Minibinder design against ribosomal protein uL30

The target is large ribosomal subunit protein uL30 from a Nitrososphaeria archaeon, possibly a single domain of it: MSEEPRCLLVVRLRGPSGTSEEIEYSLRLIRLKRSNWATLVRNEPSQLGLLRKVAPYVTWGEPDPKVLAAVLEKRAETWNGVPKEKAYEELGCRDALELATKVCSGEIDLKALWFRFKPYFRLHPPKGGLKRSIKRFYGDKGEAGYRGPAINDLVIRMV

The starting design is a helical minibinder of 64 residues: DAAQRREYRYMVRELKKLKRQFQAAYRRVKAAGGGGEARARLDDLDDNIWPAQKVISALEKALQ

Predicted structure:
């Protein structure tokens, strides 16, 4: 059964320079310290409220398991240098794709994920650059805010 | 559920040990000093310390 993903993939677009302390505090709550960092948040009202508060600084949407798997393989970092294969096994998964699938469905809780992986992904700047202004919203000639499944097109260029 | 709470308590203990290791390394680098290279190392260590604390805090909240 296909269900709405239980988590959202969030990418920080604008860096700390010129960012108010209140906004920076909120971005730190979702572990986004620098531009091009990404994370996962639960697809829940409280998290959506936080995303709306920082919306001019981030973009987010529903992750595709294949794209999240690429992020896990290429950008995710385990605590203490633990091999990723061992982290997958401890989460009951064969590989990154199975883990990504279960995270997207909610079968694996983000707290369990963050015990094995640091709660942020340091992504590469997008290949080809951004096509629109980072100071306008997605759908209004910009990049910021909710972009739905289009988040995957952006993130794959940042792996 | 009692099994989940035991697992969360275990996770908290392990993450606190890990955070203490990063904090000890931070103090050593800070005490040794040394310009821009030391600043870069301190920044990297901080990128382990505060996120570990965020995960710890989330787990502790779930245990309340």
């Amino acid at each position: 059964m296909s269900e709405e993903p239980r988590c959202l993939l969030v990418v920080r677009l604008r860096g700390p320079s010129g960012t108010s302390e209140e906004i920076e505090y909120s971005l730190r709550l979702i572990r986004l310290k620098r531009s091009n960092w990404a994370t996962l948040v639960r697809n829940e009202p409280s998290q959506l409220g936080l995303l709306r508060k920082v919306a001019p600084y981030v973009t987010w949407g529903e992750p595709d398991p294949k794209v999240l798997a690429a992020v896990l393989e290429k950008r995710a970092e385990t605590w203490n240098g633990v091999p990723k294969e061992k982290a997958y096994e401890e989460l009951g998964c064969r590989d990154a794709l199975e883990l990504a699938t279960k995270v997207c469905s909610g079968e694996i809780d983000l707290k369990a994920l963050w015990f094995r992986f640091k709660p942020y992904f340091r992504l590469h700047p997008p290949k080809g650059g951004l096509k629109r202004s980072i100071k306008r919203f997605y759908g209004d000639k910009g990049e910021a805010g909710y972009r739905g499944p289009a988040i995957n097109d952006l993130v794959i260029r940042m792996v | 559920d009692a099994a989940q709470r035991r697992e969360y308590r275990y996770m908290v203990r392990e993450l606190k040990k890990l955070k203490r290791q990063f904090q000890a390394a931070y103090r050593r680098v800070k005490a040794a000093g040394g310009g821009g290279e030391a600043r870069a190392r301190l920044d990297d260590l901080d990128d382990n310390i505060w996120p570990a604390q965020k995960v710890i805090s989330a787990l502790e909240k779930a245990l309340q």

The site mixes exposed hydrophobic side chains with basic ones. Helix 1 of the binder lies against the target's helical Lys111 and Phe115 and its loop residues Trp79 and Asn80. Helix 2 runs from the target's Arg31, Lys33 and Trp37, past a loop carrying Lys118, Pro119 and Tyr120, to Trp114 and Lys111.

All structures and outcomes here are computed predictions, and none comes from a laboratory measurement. Each step makes one or more swaps in the reference, meaning the best design so far, and is compared with it.

Step 1. W50H+V55I changes two residues on binder helix 2. Trp50 lies against the target's Arg31 and Lys33, and Val55 against its Trp114 and Pro119. The variant ranks far lower, and the prediction cannot place it reliably on the target. Histidine offers less surface to the long basic side chains, while isoleucine adds bulk at an existing contact. Either could be responsible, and this pair does not separate them.

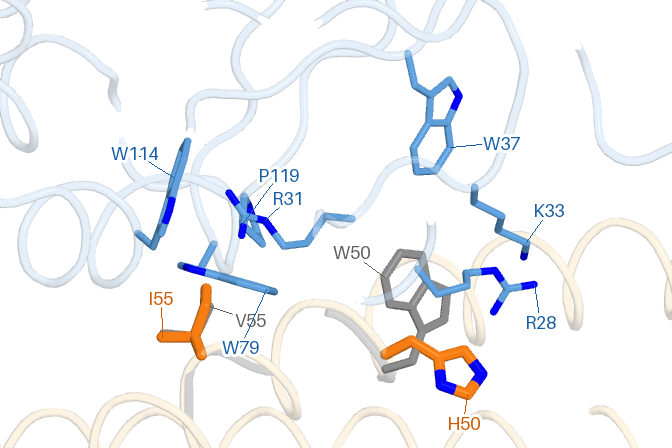
W50H+V55I laid onto the reference pose near the target's Arg31, Lys33, Trp114 and Pro119, with old side chains gray, new ones orange and target residues blue. Each close-up shows one of several predicted models, with close polar atoms joined by dashes; the discussion ignores those that don't recur across predictions.

Step 2. V55I is now made alone, at the valine that meets the target's Trp114 and Pro119. It too comes out far behind in the prediction, with no dependable binding mode. Isoleucine is only one carbon larger, which suggests a snug fit with little room to spare. This swap is enough to account for step 1, so the effect of His50 remains unknown.

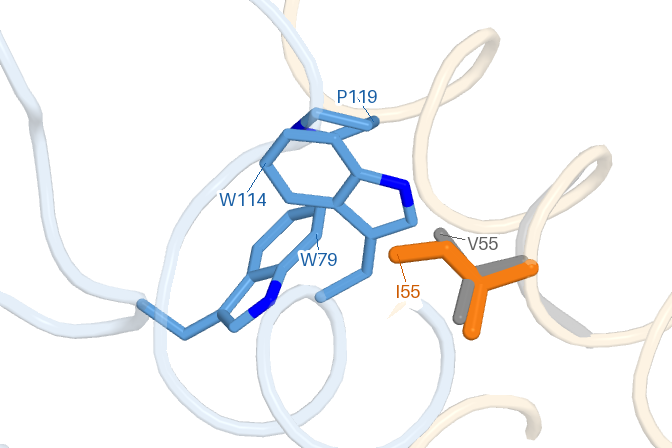
V55I beside the target's Trp79, Trp114 and Pro119.

Step 3. N48D puts a negative charge on helix 2, where the binder's Asn48 forms a hydrogen bond with the target's Lys118. The design ranks far lower and its position on the target becomes uncertain. Aspartate next to lysine looks attractive on chemical grounds, and the available contacts do not explain the loss.

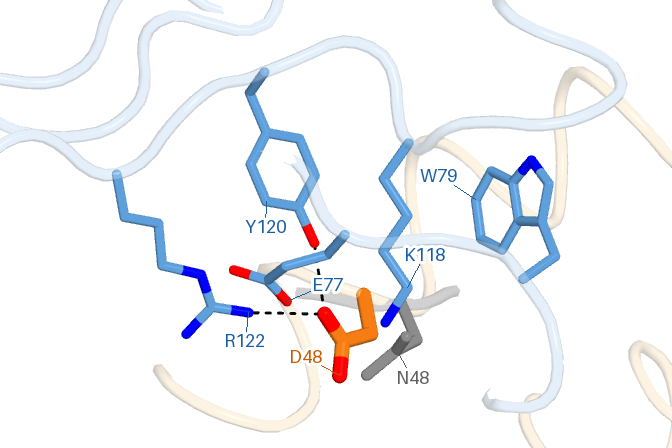
N48D among the target's Glu77, Trp79, Lys118, Tyr120 and Arg122.

Step 4. Q21R replaces a helix 1 glutamine that only grazes the target's Asn80. This variant comes out ahead in the prediction and becomes the reference. Arg21 makes no more than the same glancing contact, so the interface offers no clear reason for the gain.

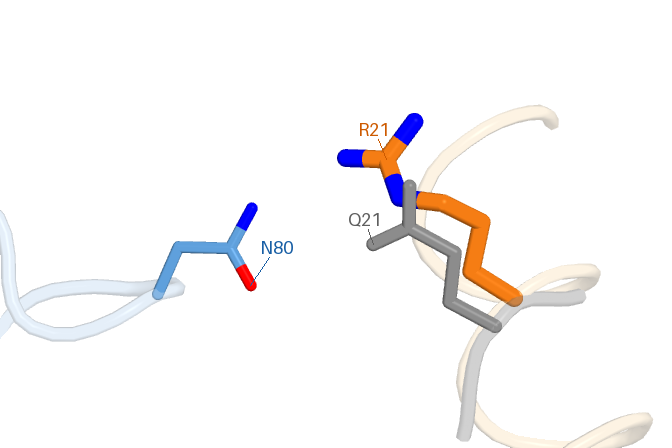
Q21R near the target's Asn80.

Step 5. N48D+P51F alters neighboring turns of helix 2. The binder's Asn48 is hydrogen bonded to the target's Lys118, and Pro51 rests on its Pro119 and Tyr120. The pair ranks higher, and both swaps are carried forward. Asp48 forms a salt bridge with Lys118, while Phe51 keeps the proline's partners and also reaches the target's Arg31 and Trp37. Nearby, the binder's Asp47 loses its contact with Trp37 and its backbone hydrogen bond to Tyr120, and Trp50 leaves Arg31. The aromatic ring plausibly fills space that proline left open, and removing a proline may also steady the helix. Given step 3, Asp48 seems to depend on its surroundings. Phe51 is not tested alone, however, and Arg21 is also present now, so the credit belongs to the combination.

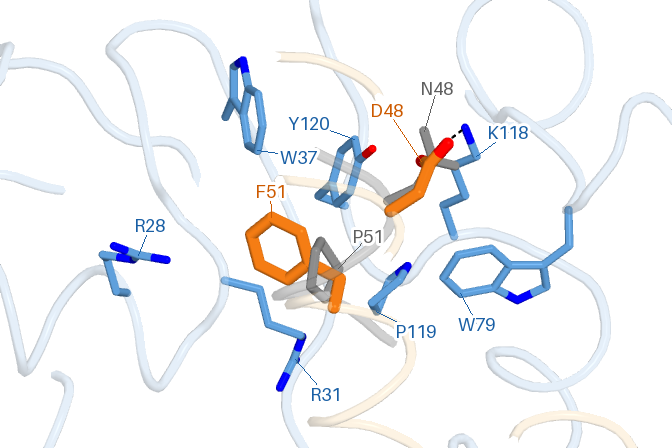
N48D+P51F with the target's Arg31, Trp37, Lys118, Pro119 and Tyr120.

Step 6. D43R+D47I replaces two acidic residues on helix 2. Asp43 forms salt bridges with the target's Lys33 and Arg34, and Asp47 both lies along Lys33 and pairs with its charge. The prediction puts the variant far behind. Ile47 packs against the target's Lys33, Trp37 and Tyr120, but the salt bridges from both positions are gone and Arg43 sits close to the like-charged Arg34. The extra hydrophobic contact apparently cannot make up for poorer charge matching, though the loss cannot be divided between the swaps.

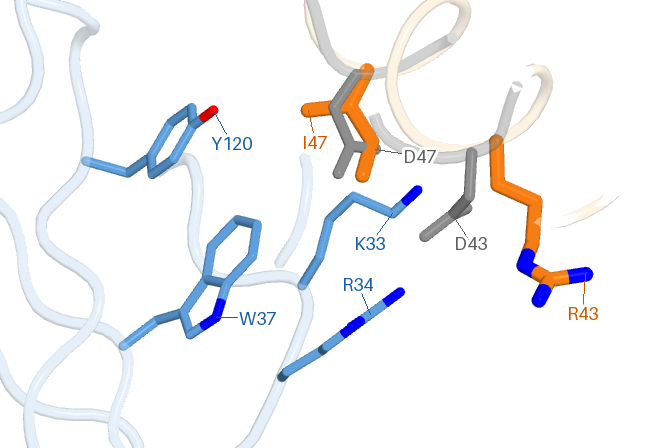
D43R+D47I facing the target's Lys33, Arg34, Trp37 and Tyr120.

Step 7. A52E changes a helix 2 alanine that sits against the target's Trp79. The result ranks far lower, and no convincing complex is predicted. A methyl group lets the helix approach the indole ring closely. Glutamate probably crowds that spot and brings a charge to a surface where water has limited access.

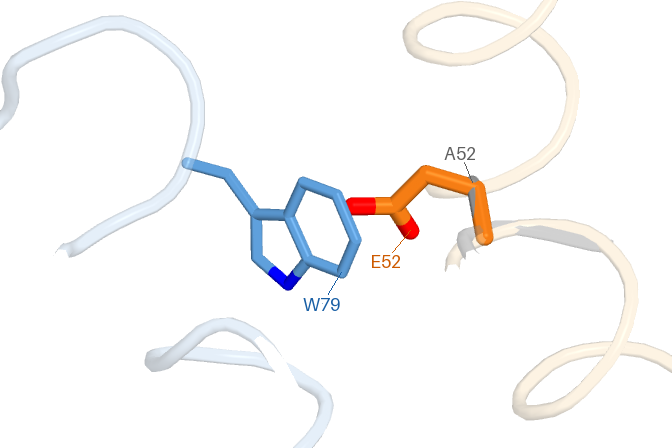
A52E laid onto the reference pose beside the target's Trp79.

Step 8. A58L+A62V enlarges two alanines near the end of helix 2. Ala58 just brushes the target's Lys111, and Ala62 packs against it. The variant comes out behind in the prediction. Both Leu58 and Val62 contact Lys111, so touching more of the target is not enough to improve a design. The added bulk may disturb how the helix sits, or valine's weaker preference for helices may matter, but neither swap is isolated.

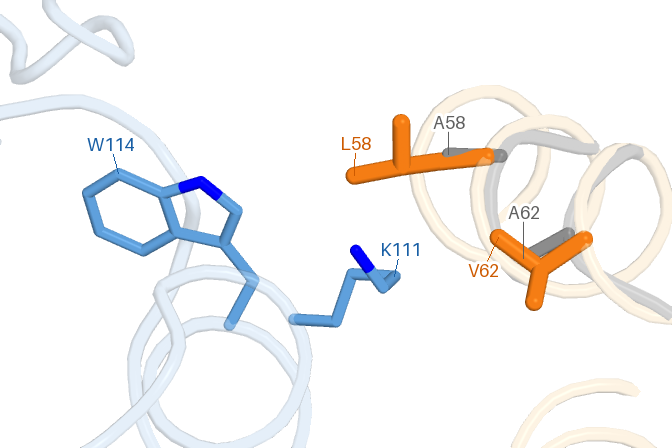
A58L+A62V near the target's Lys111 and Trp114.

Step 9. E14A trims a helix 1 glutamate that lies against the target's Phe115. It ranks lower than the reference. Ala14 still touches Phe115, but with less side chain to offer. The two methylene groups of glutamate probably help cover the ring, a reminder that a charged residue can also contribute through packing.

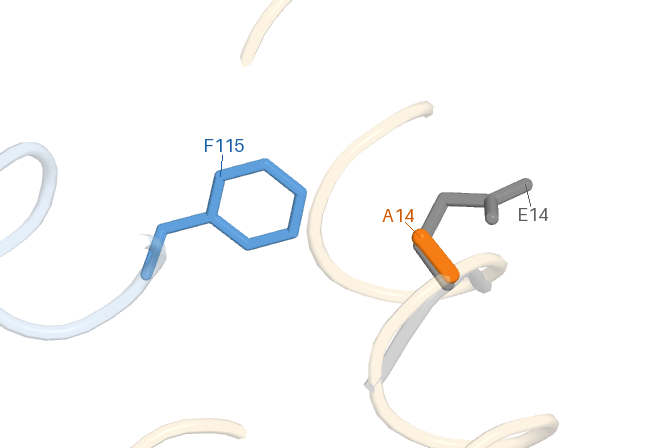
E14A against the target's Phe115.

Step 10. F51W enlarges the binder ring that contacts the target's Arg31, Trp37, Pro119 and Tyr120. In the prediction this design falls far behind and has no well-defined placement. With target residues on several sides, the space seems to accept a phenyl ring but not the larger indole.

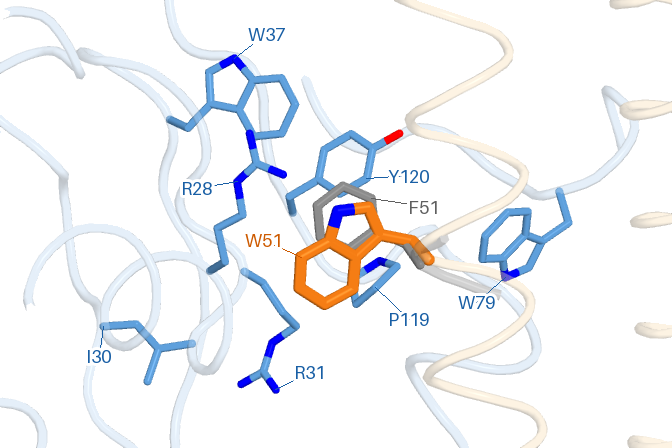
F51W among the target's Arg31, Trp37, Pro119 and Tyr120.

Step 11. E14D returns to the binder glutamate on the target's Phe115, keeping its charge and shortening it by one carbon. The variant ranks far lower, without a reliable docked structure. This is a larger loss than alanine causes, so charge alone is not what the position needs. Aspartate likely holds its carboxylate too close to the ring, and it is also less suited to a helix than glutamate or alanine.

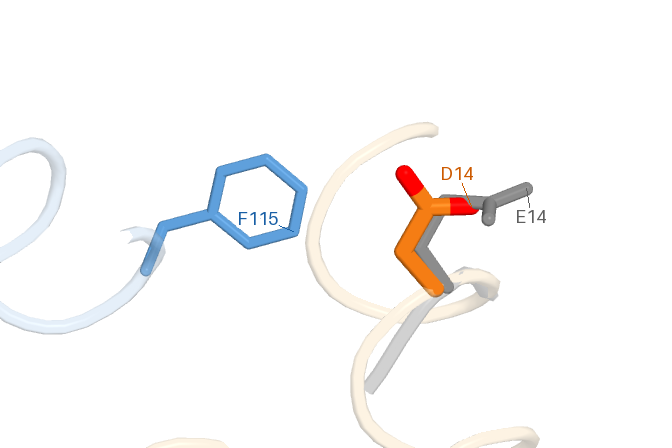
E14D laid onto the reference pose next to the target's Phe115.

Step 12. W50F reduces the helix 2 tryptophan, which in the current reference leans on the target's Arg28. The two designs rank about level, and Trp50 stays. Phe50 keeps the contact with Arg28, suggesting that either aromatic face can serve against this arginine.

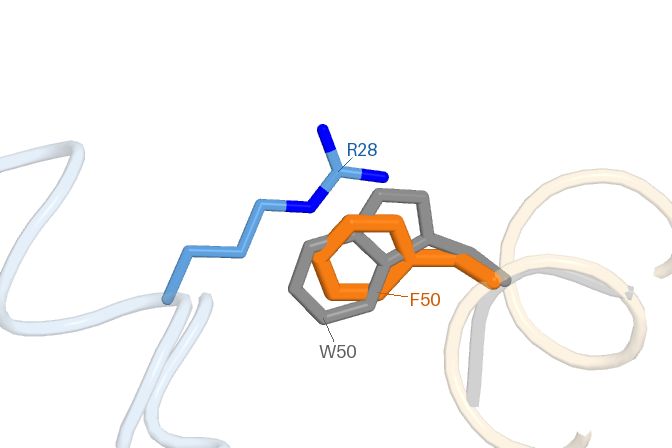
W50F beside the target's Arg28.

Step 13. Y8F+F51I makes one swap in each helix. The binder's Tyr8 packs against the target's Lys111 and now also forms a hydrogen bond with Asp109, while Phe51 sits among the target's Arg31, Trp37, Pro119 and Tyr120. The pair comes out far behind in the prediction, which finds no trustworthy arrangement for the complex. One swap removes a hydrogen-bonding hydroxyl, and the other exchanges a flat ring for a shorter, branched side chain. This step alone cannot say which matters more.

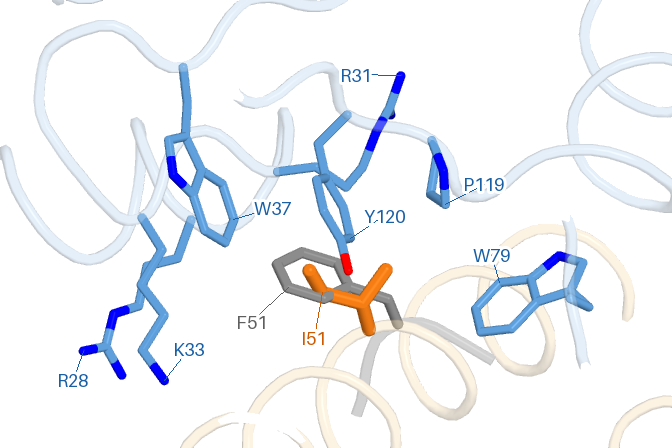
F51I among the target's Arg31, Trp37, Pro119 and Tyr120.

Step 14. F22W enlarges a helix 1 phenylalanine that rests on the target's Trp79. It ranks far lower, and the modelled binder no longer settles clearly on the site. The indole may be too bulky to fit between the binder's own helices and the target's tryptophan.

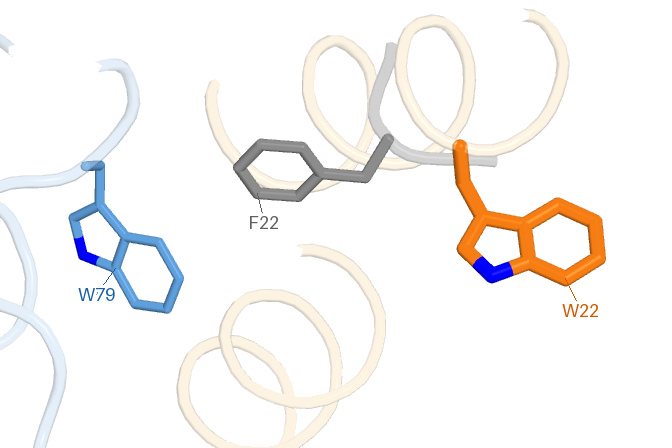
F22W laid onto the reference pose by the target's Trp79.

Step 15. R21A+F22L shrinks two adjacent helix 1 residues, Arg21 at the fringe of the target's Asn80 and Phe22 on its Trp79. The prediction comes out roughly even, and the reference is kept. Neither Ala21 nor Leu22 holds a consistent contact with the target, while the binder's Asp48 gains one with Trp79, which may partly compensate. Position 22 thus appears to tolerate less bulk more readily than more. Arg21 is also dispensable in this combination, despite its gain in step 4.

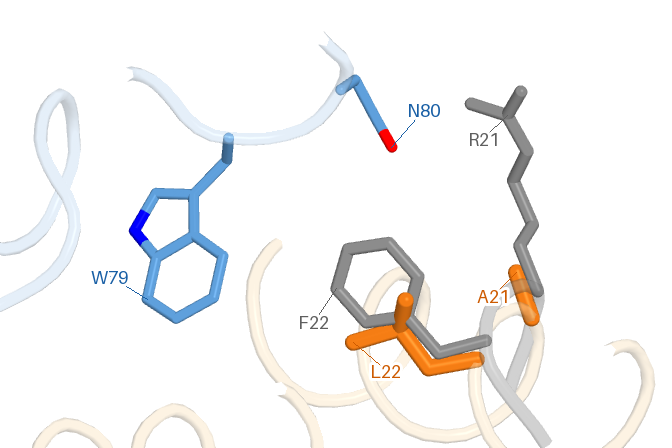
R21A+F22L near the target's Trp79 and Asn80.

Step 16. K54L replaces a helix 2 lysine that makes only marginal contact with the target's Leu29. The variant ranks higher and takes over as the reference. Leu54 packs against the target's Leu29 and Arg31. The likely benefit is twofold: a hydrophobic side chain meets leucine and the aliphatic part of arginine, and a positive charge is removed from a basic neighborhood.

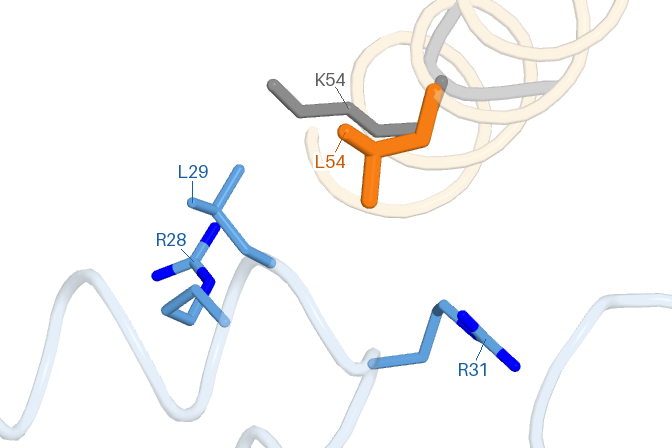
K54L with the target's Arg28, Leu29 and Arg31.

Step 17. Y8F is made alone, removing the hydroxyl from the binder tyrosine that bonds to the target's Asp109 and lies on Lys111. It ranks about the same, so Tyr8 is retained. Phe8 loses the hydrogen bond but keeps the packing on Lys111, so the hydroxyl appears to add little. This points to F51I as the likelier cause of the loss in step 13, although the reference has since gained Leu54.

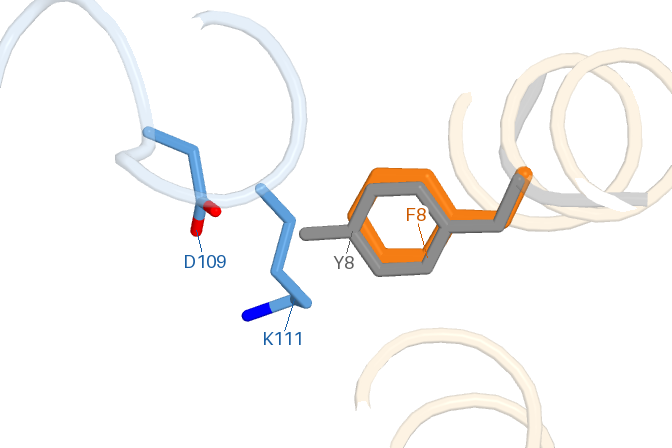
Y8F beside the target's Asp109 and Lys111.

The best design overall is the one from step 16, carrying Q21R+N48D+P51F+K54L. It ranks far higher than the start, and its interface is predicted with confidence. Its sequence is: DAAQRREYRYMVRELKKLKRRFQAAYRRVKAAGGGGEARARLDDLDDDIWFAQLVISALEKALQ

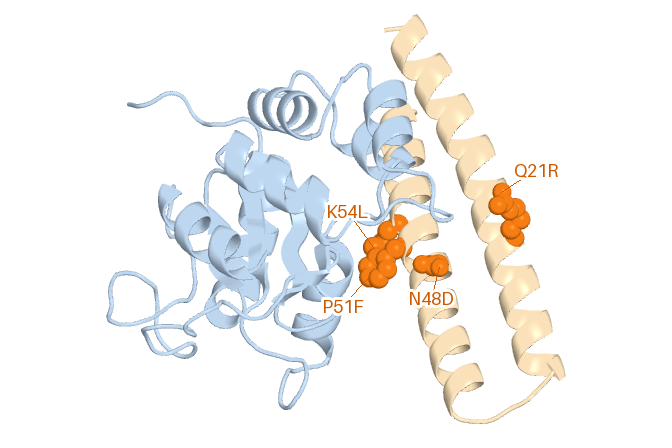
The whole final complex, with the target pale blue, the binder pale orange and the side chains that differ from the start as orange spheres.

On this target, the predictions favor closely fitted hydrophobic packing along binder helix 2. Position 51 does best as phenylalanine, introduced together with Asp48, among the target's Arg31, Trp37, Pro119 and Tyr120. Leucine suits position 54 against the target's Leu29 and Arg31. Position 52 favors a small alanine at the target's Trp79, and position 55 a valine at its Trp114 and Pro119. Either tryptophan or phenylalanine serves at position 50.

On helix 1, the predictions favor glutamate at 14 over shorter side chains. It covers the target's Phe115 along with the binder's Tyr10, Met11 and Leu15, which are never varied. Position 8 accepts either tyrosine or phenylalanine against the target's Lys111, and the benefit of Arg21 remains unexplained. Acidic residues are favored opposite the target's basic ones: Asp43 and Asp47 near Lys33 and Arg34, and Asp48 at Lys118, though that last swap ranks far lower when made alone in the starting design.

The changes the predictions disfavor are extra bulk at binder positions 22, 51 and 55, glutamate at 52, enlarging 58 and 62 together, and trading the acidic pair at 43 and 47 for a basic and a hydrophobic residue. Isoleucine at 51 is probably best avoided too. Even conservative swaps such as V55I and E14D carry a large predicted cost, so size and shape deserve as much attention here as chemical class.